Fitting a nanobody to a bacterial ABM domain-containing protein

This site on a bacterial ABM domain-containing protein mixes oily side chains with charged groups and strand backbone. A binder must cover the nonpolar surface without stripping water from polar atoms that then find no partner.

Target sequence: MYLLQGKLLAKEGEREQLAAILLQAAALMEQAEGCRLYAVATQAADPYGVHITELWKDQSAHDASLNVAGVRELIMQAMPLLAEPPQKGQEYTVLGGLGI

Starting nanobody: DVQLVESGGGLVQPGGSLRLSCAASGFTFSTYLMGWFRQAPGKEREFIGAIWGDESEPYYEVSEKGRFTISRDNSKNTLYLQMNSLRPEDTAVYYCAADLMRGFTNPDIYWGQGTLVTVSS

This is the structural model for those sequences.
């Protein structure tokens, strides 16, 4: 399995809107084959960051999610809300665990 | 391996135009999002705009006034930025990026080394 962890940094005052876009993307992942987890989170101490944790059957399933209707539009809606360019996320090979 | 090489930067007077190119190698045709960023001295890297690999309509952050146009030629693996009506505040190093958003978490973002644009009298 393929695990991703990433963070998007919102412009001042935009974290809530950015998070809402990501929650809409999470809802669309019901249509994505091989999505096992899509969690959107914030930290109380950081008013800018929106964190995403994703678990997929494999990388191909993750990459194919760009073809799910509405995903590209949500990505383009998120871009102007970012304070910095999208950063490289962290990629993991899953060794096992509970709930997977 | 993906390699991105920007070119076309240089010195230009206010009101002038430049066309930047980003030549990609190791790139297989895909739906990847490619884009342009710039970084002025002492500032954060700023998003300019992006275009999907299927050459759908580009998106622009700084083009609300119609000065910048992004295009790509997938047969040549080349991304373009046409800049018109240049101003001194456009002085920056301009970067292209590939695989910019493969979703909202992106493990592999590729950056070029940049090309300097100087707008000065």
């Amino acid at each position: 399995m393929y695990l991703l962890q990433g963070k998007l940094l919102a412009k001042e005052g935009e974290r809530e809107q950015l998070a809402a876009i990501l929650l809409q993307a999470a809802a669309l992942m019901e249509q994505a084959e091989g999505c096992r987890l899509y969690a959107v989170a914030t930290q109380a101490a950081d008013p800018y960051g929106v964190h995403i944790t994703e678990l997929w059957k494999d990388q191909s399933a993750h990459d194919a999610s760009l073809n799910v209707a509405g995903v590209r539009e949500l990505i383009m809606q998120a871009m102007p809300l970012l304070a910095e360019p999208p950063q490289k996320g962290q990629e993991y090979t899953v060794l096992g665990g509970l709930g997977i | 391996d993906v390699q991105l090489v920007e070119s076309g930067g240089g010195l230009v007077q206010p009101g002038g135009s430049l066309r930047l190119s980003c030549a990609a190698s190791g790139f297989t045709f895909s739906t990847y999002l490619m884009g342009w960023f710039r970084q002025a001295p002492g500032k954060e890297r700023e998003f300019i705009g992006a275009i999907w690999g299927d050459e759908s309509e580009p998106y622009y952050e700084v083009s609300e006034k119609g000065r910048f146009t992004i295009s790509r030629d997938n047969s040549k693996n080349t991304l373009y930025l046409q800049m018109n009506s240049l101003r001194p505040e456009d002085t920056a190093v301009y970067y292209c990026a590939a695989d910019l958003m493969r979703g909202f978490t992106n493990p592999d973002i590729y950056w070029g080394q940049g090309t300097l644009v100087t707008v000065s009298s």

Every outcome here sums up how a structure prediction model sees the interface, so neither structures nor results are laboratory measurements. Residues are numbered sequentially along each chain, without an antibody scheme. Each step mutates the template, the best nanobody so far.

What happens when Leu100 to Phe and Phe104 to Val are made in the CDR3 loop?

Result: The variant is predicted to bind more weakly and is dropped. Phe104 nestles among the target's helical Ile21, Leu22, Ala25, Leu74 and Ile75, whereas valine keeps only Leu22, probably underfilling the pocket. Position 100 also trades target Pro86 for a faint touch on Asp63, so either mutation may contribute.

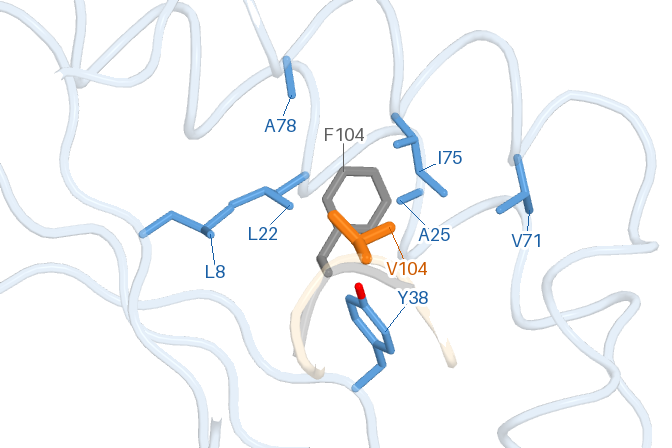
Phe104 to Val, old side chain gray and new orange, with target residues including Leu22, Ala25 and Ile75 in blue. Dashes in these pictures mark polar contacts in a single prediction; the text follows the consensus of the predictions, so the two can differ.

How does Thr31 to Asn in CDR1 fare with Asn106 to Gly in CDR3?

Result: The pair comes out behind in the prediction. Neither residue at 31 steadily meets the target, and glycine preserves the backbone hydrogen bond to target Gly89. Neighboring binder Thr105 loses target Leu4 and Gln5, perhaps because glycine loosens the loop.

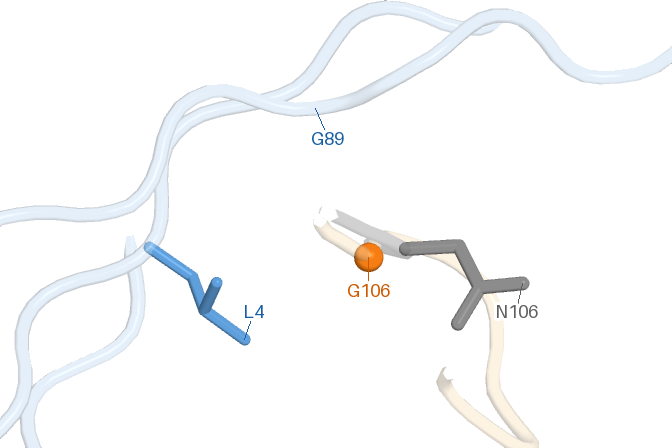
Asn106 to Gly beside target Leu4 and Gly89.

What about Leu33 to Ile in CDR1 with Tyr59 to Arg in CDR2?

Result: Predicted binding is about the same, and the template stays. Position 33 moves from target Met76 to Arg72, while 59 gives up Met76 and Pro80. New contacts elsewhere, including binder Phe47 against target Pro80, may compensate.

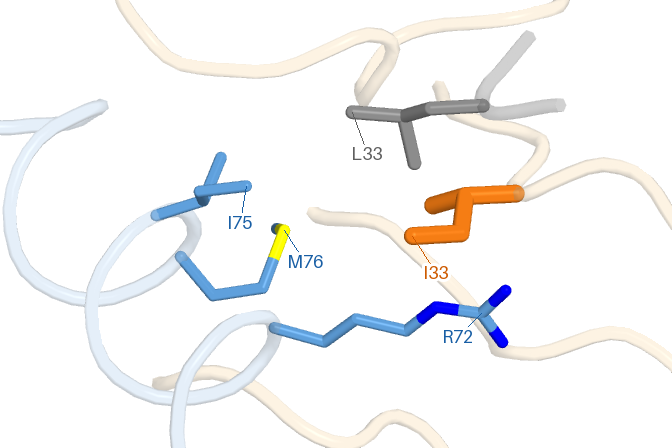
Leu33 to Ile near target Arg72, Ile75 and Met76.

What does Pro58 to Ala in CDR2 do alone?

Result: This design is predicted to bind more tightly and becomes the template. Neither residue has a steady target contact, but binder Glu55 gains a salt bridge to target Arg72. Removing the rigid proline may let the loop bring those charges together.

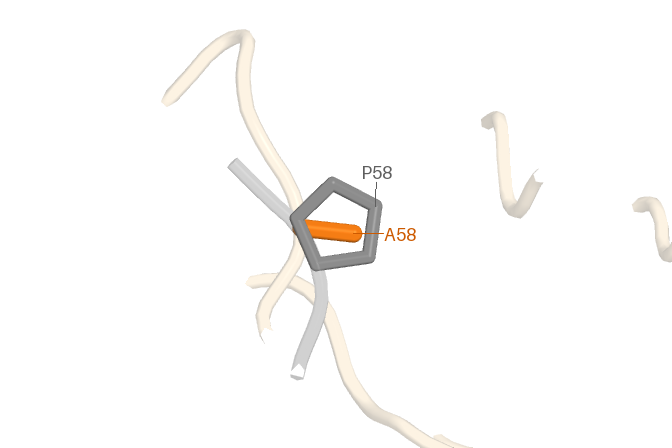
Pro58 to Ala, with no target residue close enough to draw.

How do Met101 to Ile and Thr105 to Ile work together in CDR3?

Result: They make a poorer predicted binder. Met101 lies against target Ile75, Met79 and Pro86, while the shorter, branched isoleucine only grazes Leu66 and Ile75. Position 105 loses hydrogen bonds to target Glu54 and His62, and shifts from Leu4 and Gln5 to Gly6, Ile52 and Gly89. Either change could be costly.

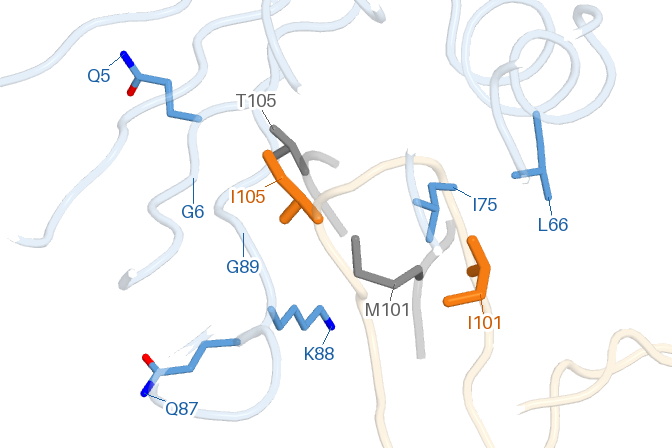
Met101 to Ile and Thr105 to Ile near target Gly6, Leu66, Ile75 and Gly89.

What follows from Phe104 to Leu in CDR3?

Result: Predicted binding is weaker. Leucine retains target Ala25 and Ile75 but loses Ile21, Leu22 and Leu74. This lone mutation suggests that the pocket favors the bulk of an aromatic ring over a smaller oily group.

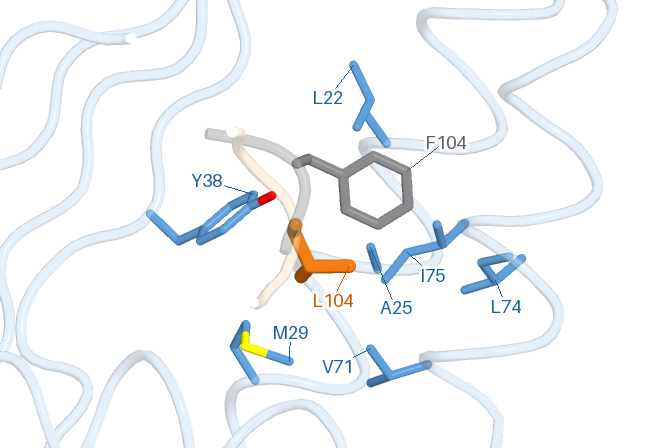
Phe104 to Leu among target Leu22, Ala25, Leu74 and Ile75.

And Phe104 to His with Ile109 to Tyr, both in CDR3?

Result: The variant falls behind the template in the prediction. The nanobody shifts its pose, and histidine lies outside the pocket, brushing target Tyr2, Gln59, Asp63 and Glu91. A polar ring plausibly suits that oily hollow poorly, although position 109 also loses target Pro86 and Lys88.

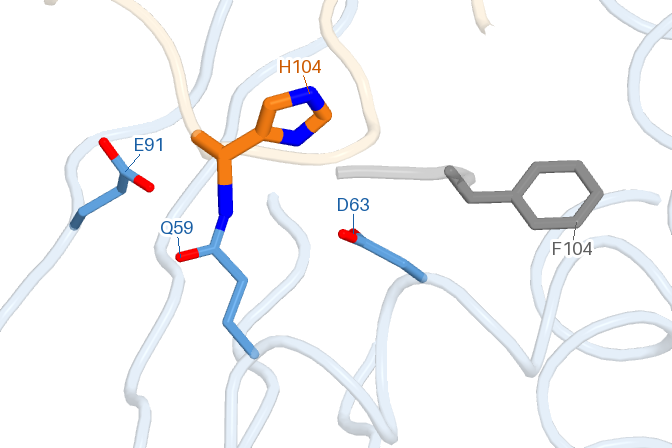
Phe104 to His near target Gln59, Asp63 and Glu91, with the old binder laid onto the new pose.

What if CDR3 takes Leu100 to Glu and Arg102 to Leu?

Result: The prediction is about level, so neither is kept. Position 100 loses only a light touch on target Pro86. Leucine at 102 exchanges a salt bridge to target Asp63 and a backbone hydrogen bond to His62 for nonpolar contact with Leu66, possibly an even trade.

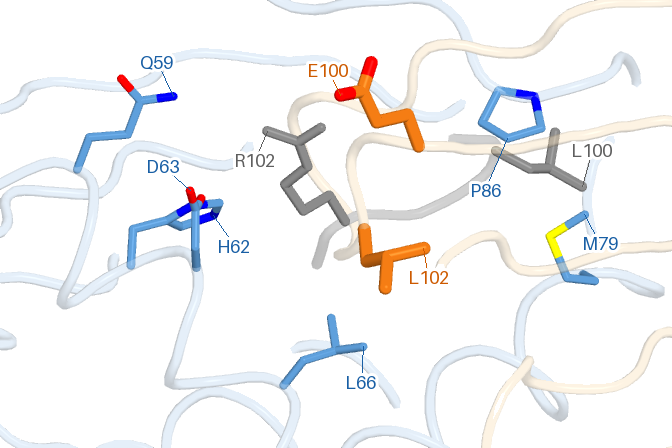
Leu100 to Glu and Arg102 to Leu near target His62, Asp63, Leu66 and Pro86.

How does Asp99 to Met combine with Thr105 to Ile in CDR3?

Result: This is a far better predicted binder and the new template. Ile105 gives up hydrogen bonds to target Glu54 and His62, but keeps Leu4 and Gln5 and adds Gly6, Leu8 and Ile52 on the strands. Met99 just brushes target Met79, where aspartate had no steady contact. Greater nonpolar burial and removal of a charge may both help. Since Ile105 lost when paired with Ile101, its surroundings seem to matter.

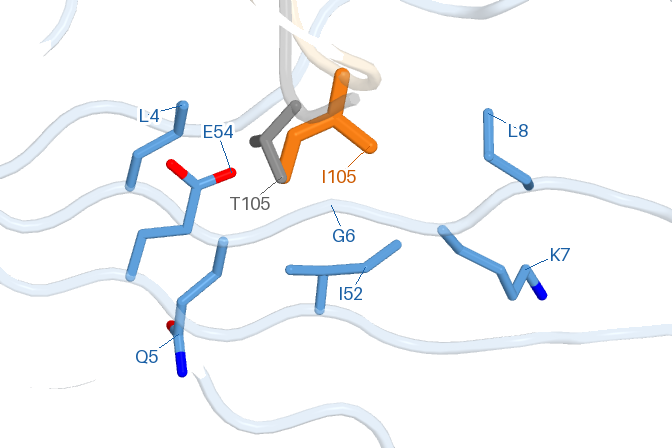
Thr105 to Ile against target Leu4, Gln5, Gly6, Leu8 and Ile52.

What does Pro107 to Val do in CDR3?

Result: Predicted binding is essentially unchanged, and the template keeps proline. Both small nonpolar residues rest against target Pro86 and Gln87. Binder Asn106 gains a hydrogen bond to target Tyr2 but loses one to Gly89.

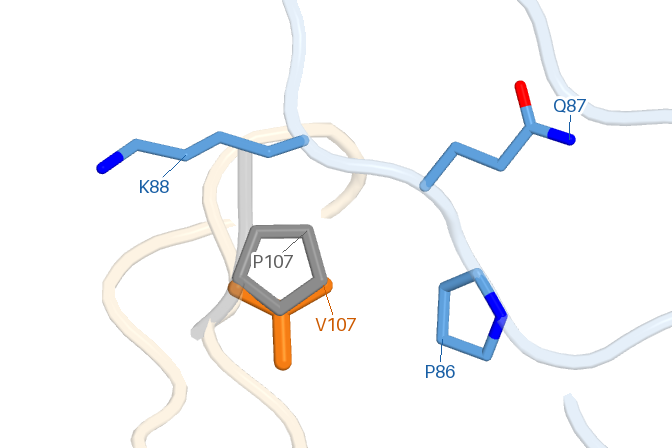
Pro107 to Val beside target Pro86, Gln87 and Lys88.

What if Gly103 to Ser accompanies Pro107 to Val in that loop?

Result: The pair comes out ahead in the prediction, and both enter the template. Glycine only skims target Leu66 and Ile75, whereas serine sits against His62 and hydrogen bonds to it. Val107 keeps target Pro86 and Gln87. Because valine alone was neutral, serine appears to make the difference, at least alongside it.

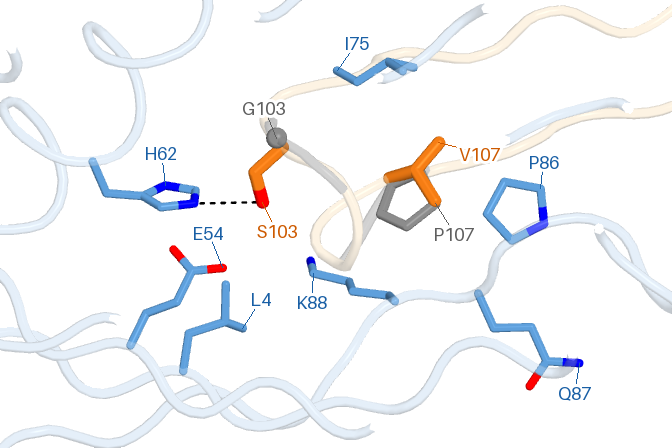
Gly103 to Ser and Pro107 to Val near target His62, Pro86 and Gln87.

How do Trp52 to Lys in CDR2 and Val107 to Asp in CDR3 fare?

Result: The variant is predicted to bind far more weakly. Tryptophan spans target Leu66, Arg72 and Met76. Lysine keeps Met76 and pairs with target Glu73, but binder Asp54 and Glu55 lose their salt bridges to Arg72. Asp107 leaves target Pro86 and Gln87, scarcely reaching Lys88. Both mutations replace nonpolar surface with charge, a likely shared cost.

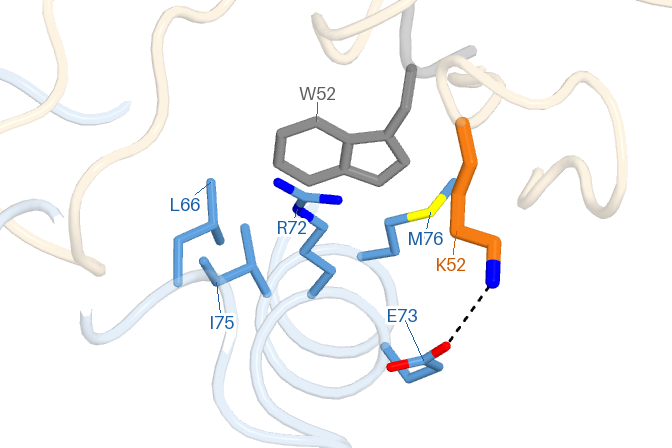
Trp52 to Lys near target Leu66, Arg72, Glu73 and Met76.

What comes of the CDR3 reversions Ser103 to Gly and Ile105 to Thr?

Result: They give a poorer predicted binder. Glycine loses the hydrogen bond to target His62. Threonine holds target Gly6, Leu8, Ile52 and the backbone bond to Gly89, but releases Leu4 and Gln5. This supports the template's pair without separating their contributions.

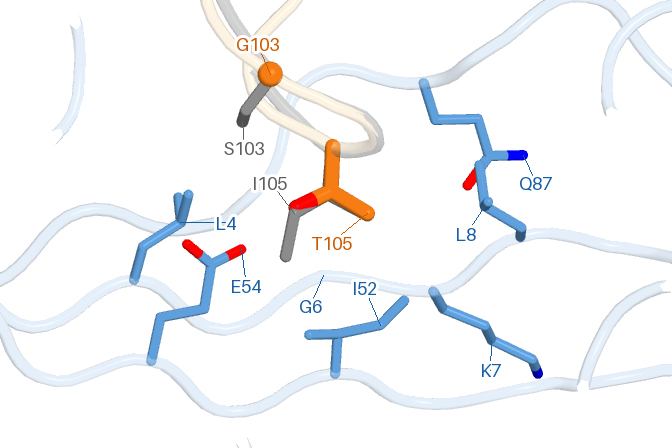
Ser103 to Gly and Ile105 to Thr, with target Leu4, Gly6, Leu8 and Ile52.

What about Arg102 to Ile alone in CDR3?

Result: It roughly ties with the template in the prediction and is not kept. Arginine here lies near the target's likewise positive Lys88, while isoleucine touches Asp63. Any relief from repulsion may be offset by placing an oily group beside an acid.

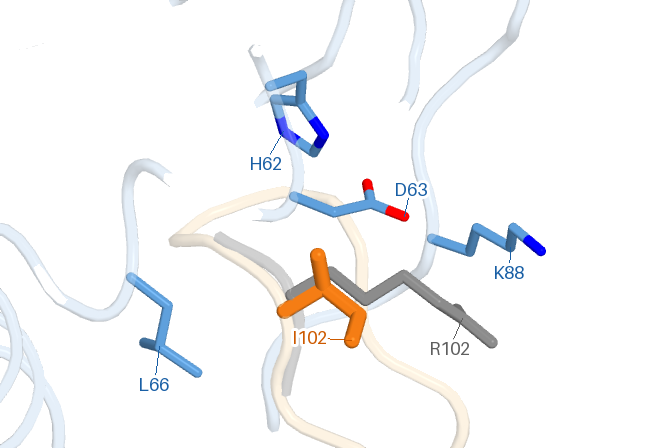
Arg102 to Ile near target Asp63 and Lys88.

How does CDR1 respond to Thr31 to Asp and Leu33 to Ala?

Result: Predicted binding holds about steady, and the template stands. Position 31 still has no steady partner, and the small alanine retains little of leucine's contact with target Met76. Binder Ala50 now meets Met76 and binder Glu61 pairs with target Lys11, perhaps making up the loss.

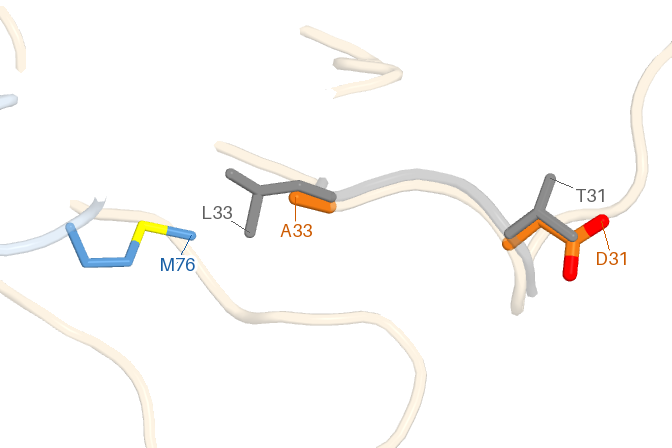
Thr31 to Asp and Leu33 to Ala, with target Met76.

What do Ile105 to Arg and Val107 to Leu do in CDR3?

Result: Predicted binding is much weaker. Arginine forms a salt bridge with target Glu54 and keeps Leu4, but loses Gln5, Gly6, Leu8, Ile52 and the backbone bond to Gly89. Leu107 slips off target Pro86 and Gln87, and binder Asn106 loses target Tyr2 and His62. The larger side chains may together unseat the loop.

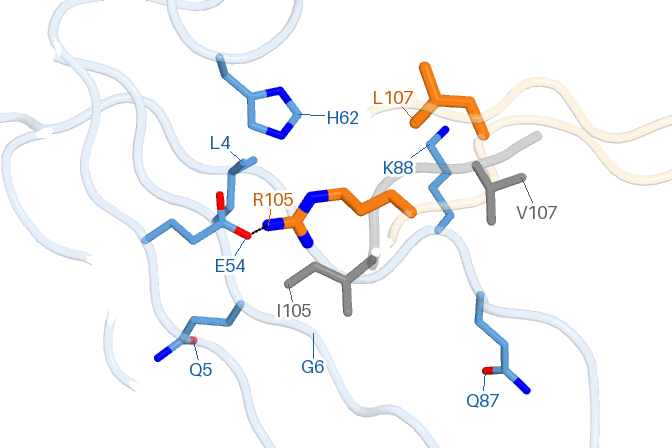
Ile105 to Arg and Val107 to Leu near target Leu4, Glu54 and Lys88.

The best design carries Pro58 to Ala, Asp99 to Met, Gly103 to Ser, Thr105 to Ile and Pro107 to Val. It is a far better predicted binder than the start, with a confidently modelled interface.

Final sequence: DVQLVESGGGLVQPGGSLRLSCAASGFTFSTYLMGWFRQAPGKEREFIGAIWGDESEAYYEVSEKGRFTISRDNSKNTLYLQMNSLRPEDTAVYYCAAMLMRSFINVDIYWGQGTLVTVSS

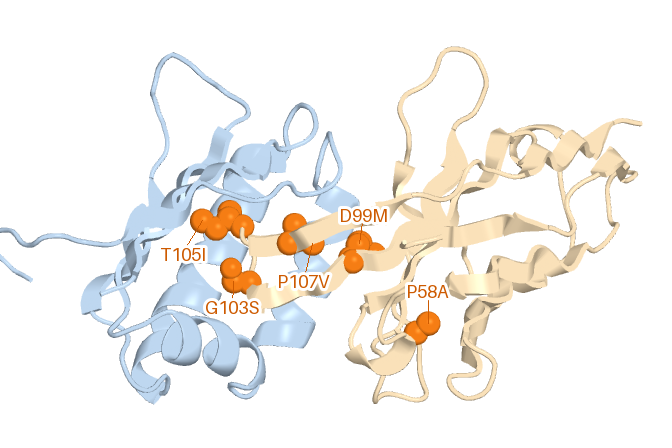
The final complex, target pale blue and binder pale orange, with side chains that differ from the start as orange spheres.

What does this target want from a binder? The predictions favor a CDR3 with phenylalanine at 104 in the oily helical pocket, isoleucine at 105 against the strands (accompanied by Met99 and Met101), serine at 103 bonding to target His62, and compact proline or valine at 107. In CDR2 they favor tryptophan at 52, acids at 54 and 55 facing target Arg72, and alanine over proline at 58. Binder positions 33 and 102 appear tolerant. The predictions disfavor smaller or polar residues at 104 and, on the evidence of paired mutations, charges at 52, 105 and 107, even when a new salt bridge forms.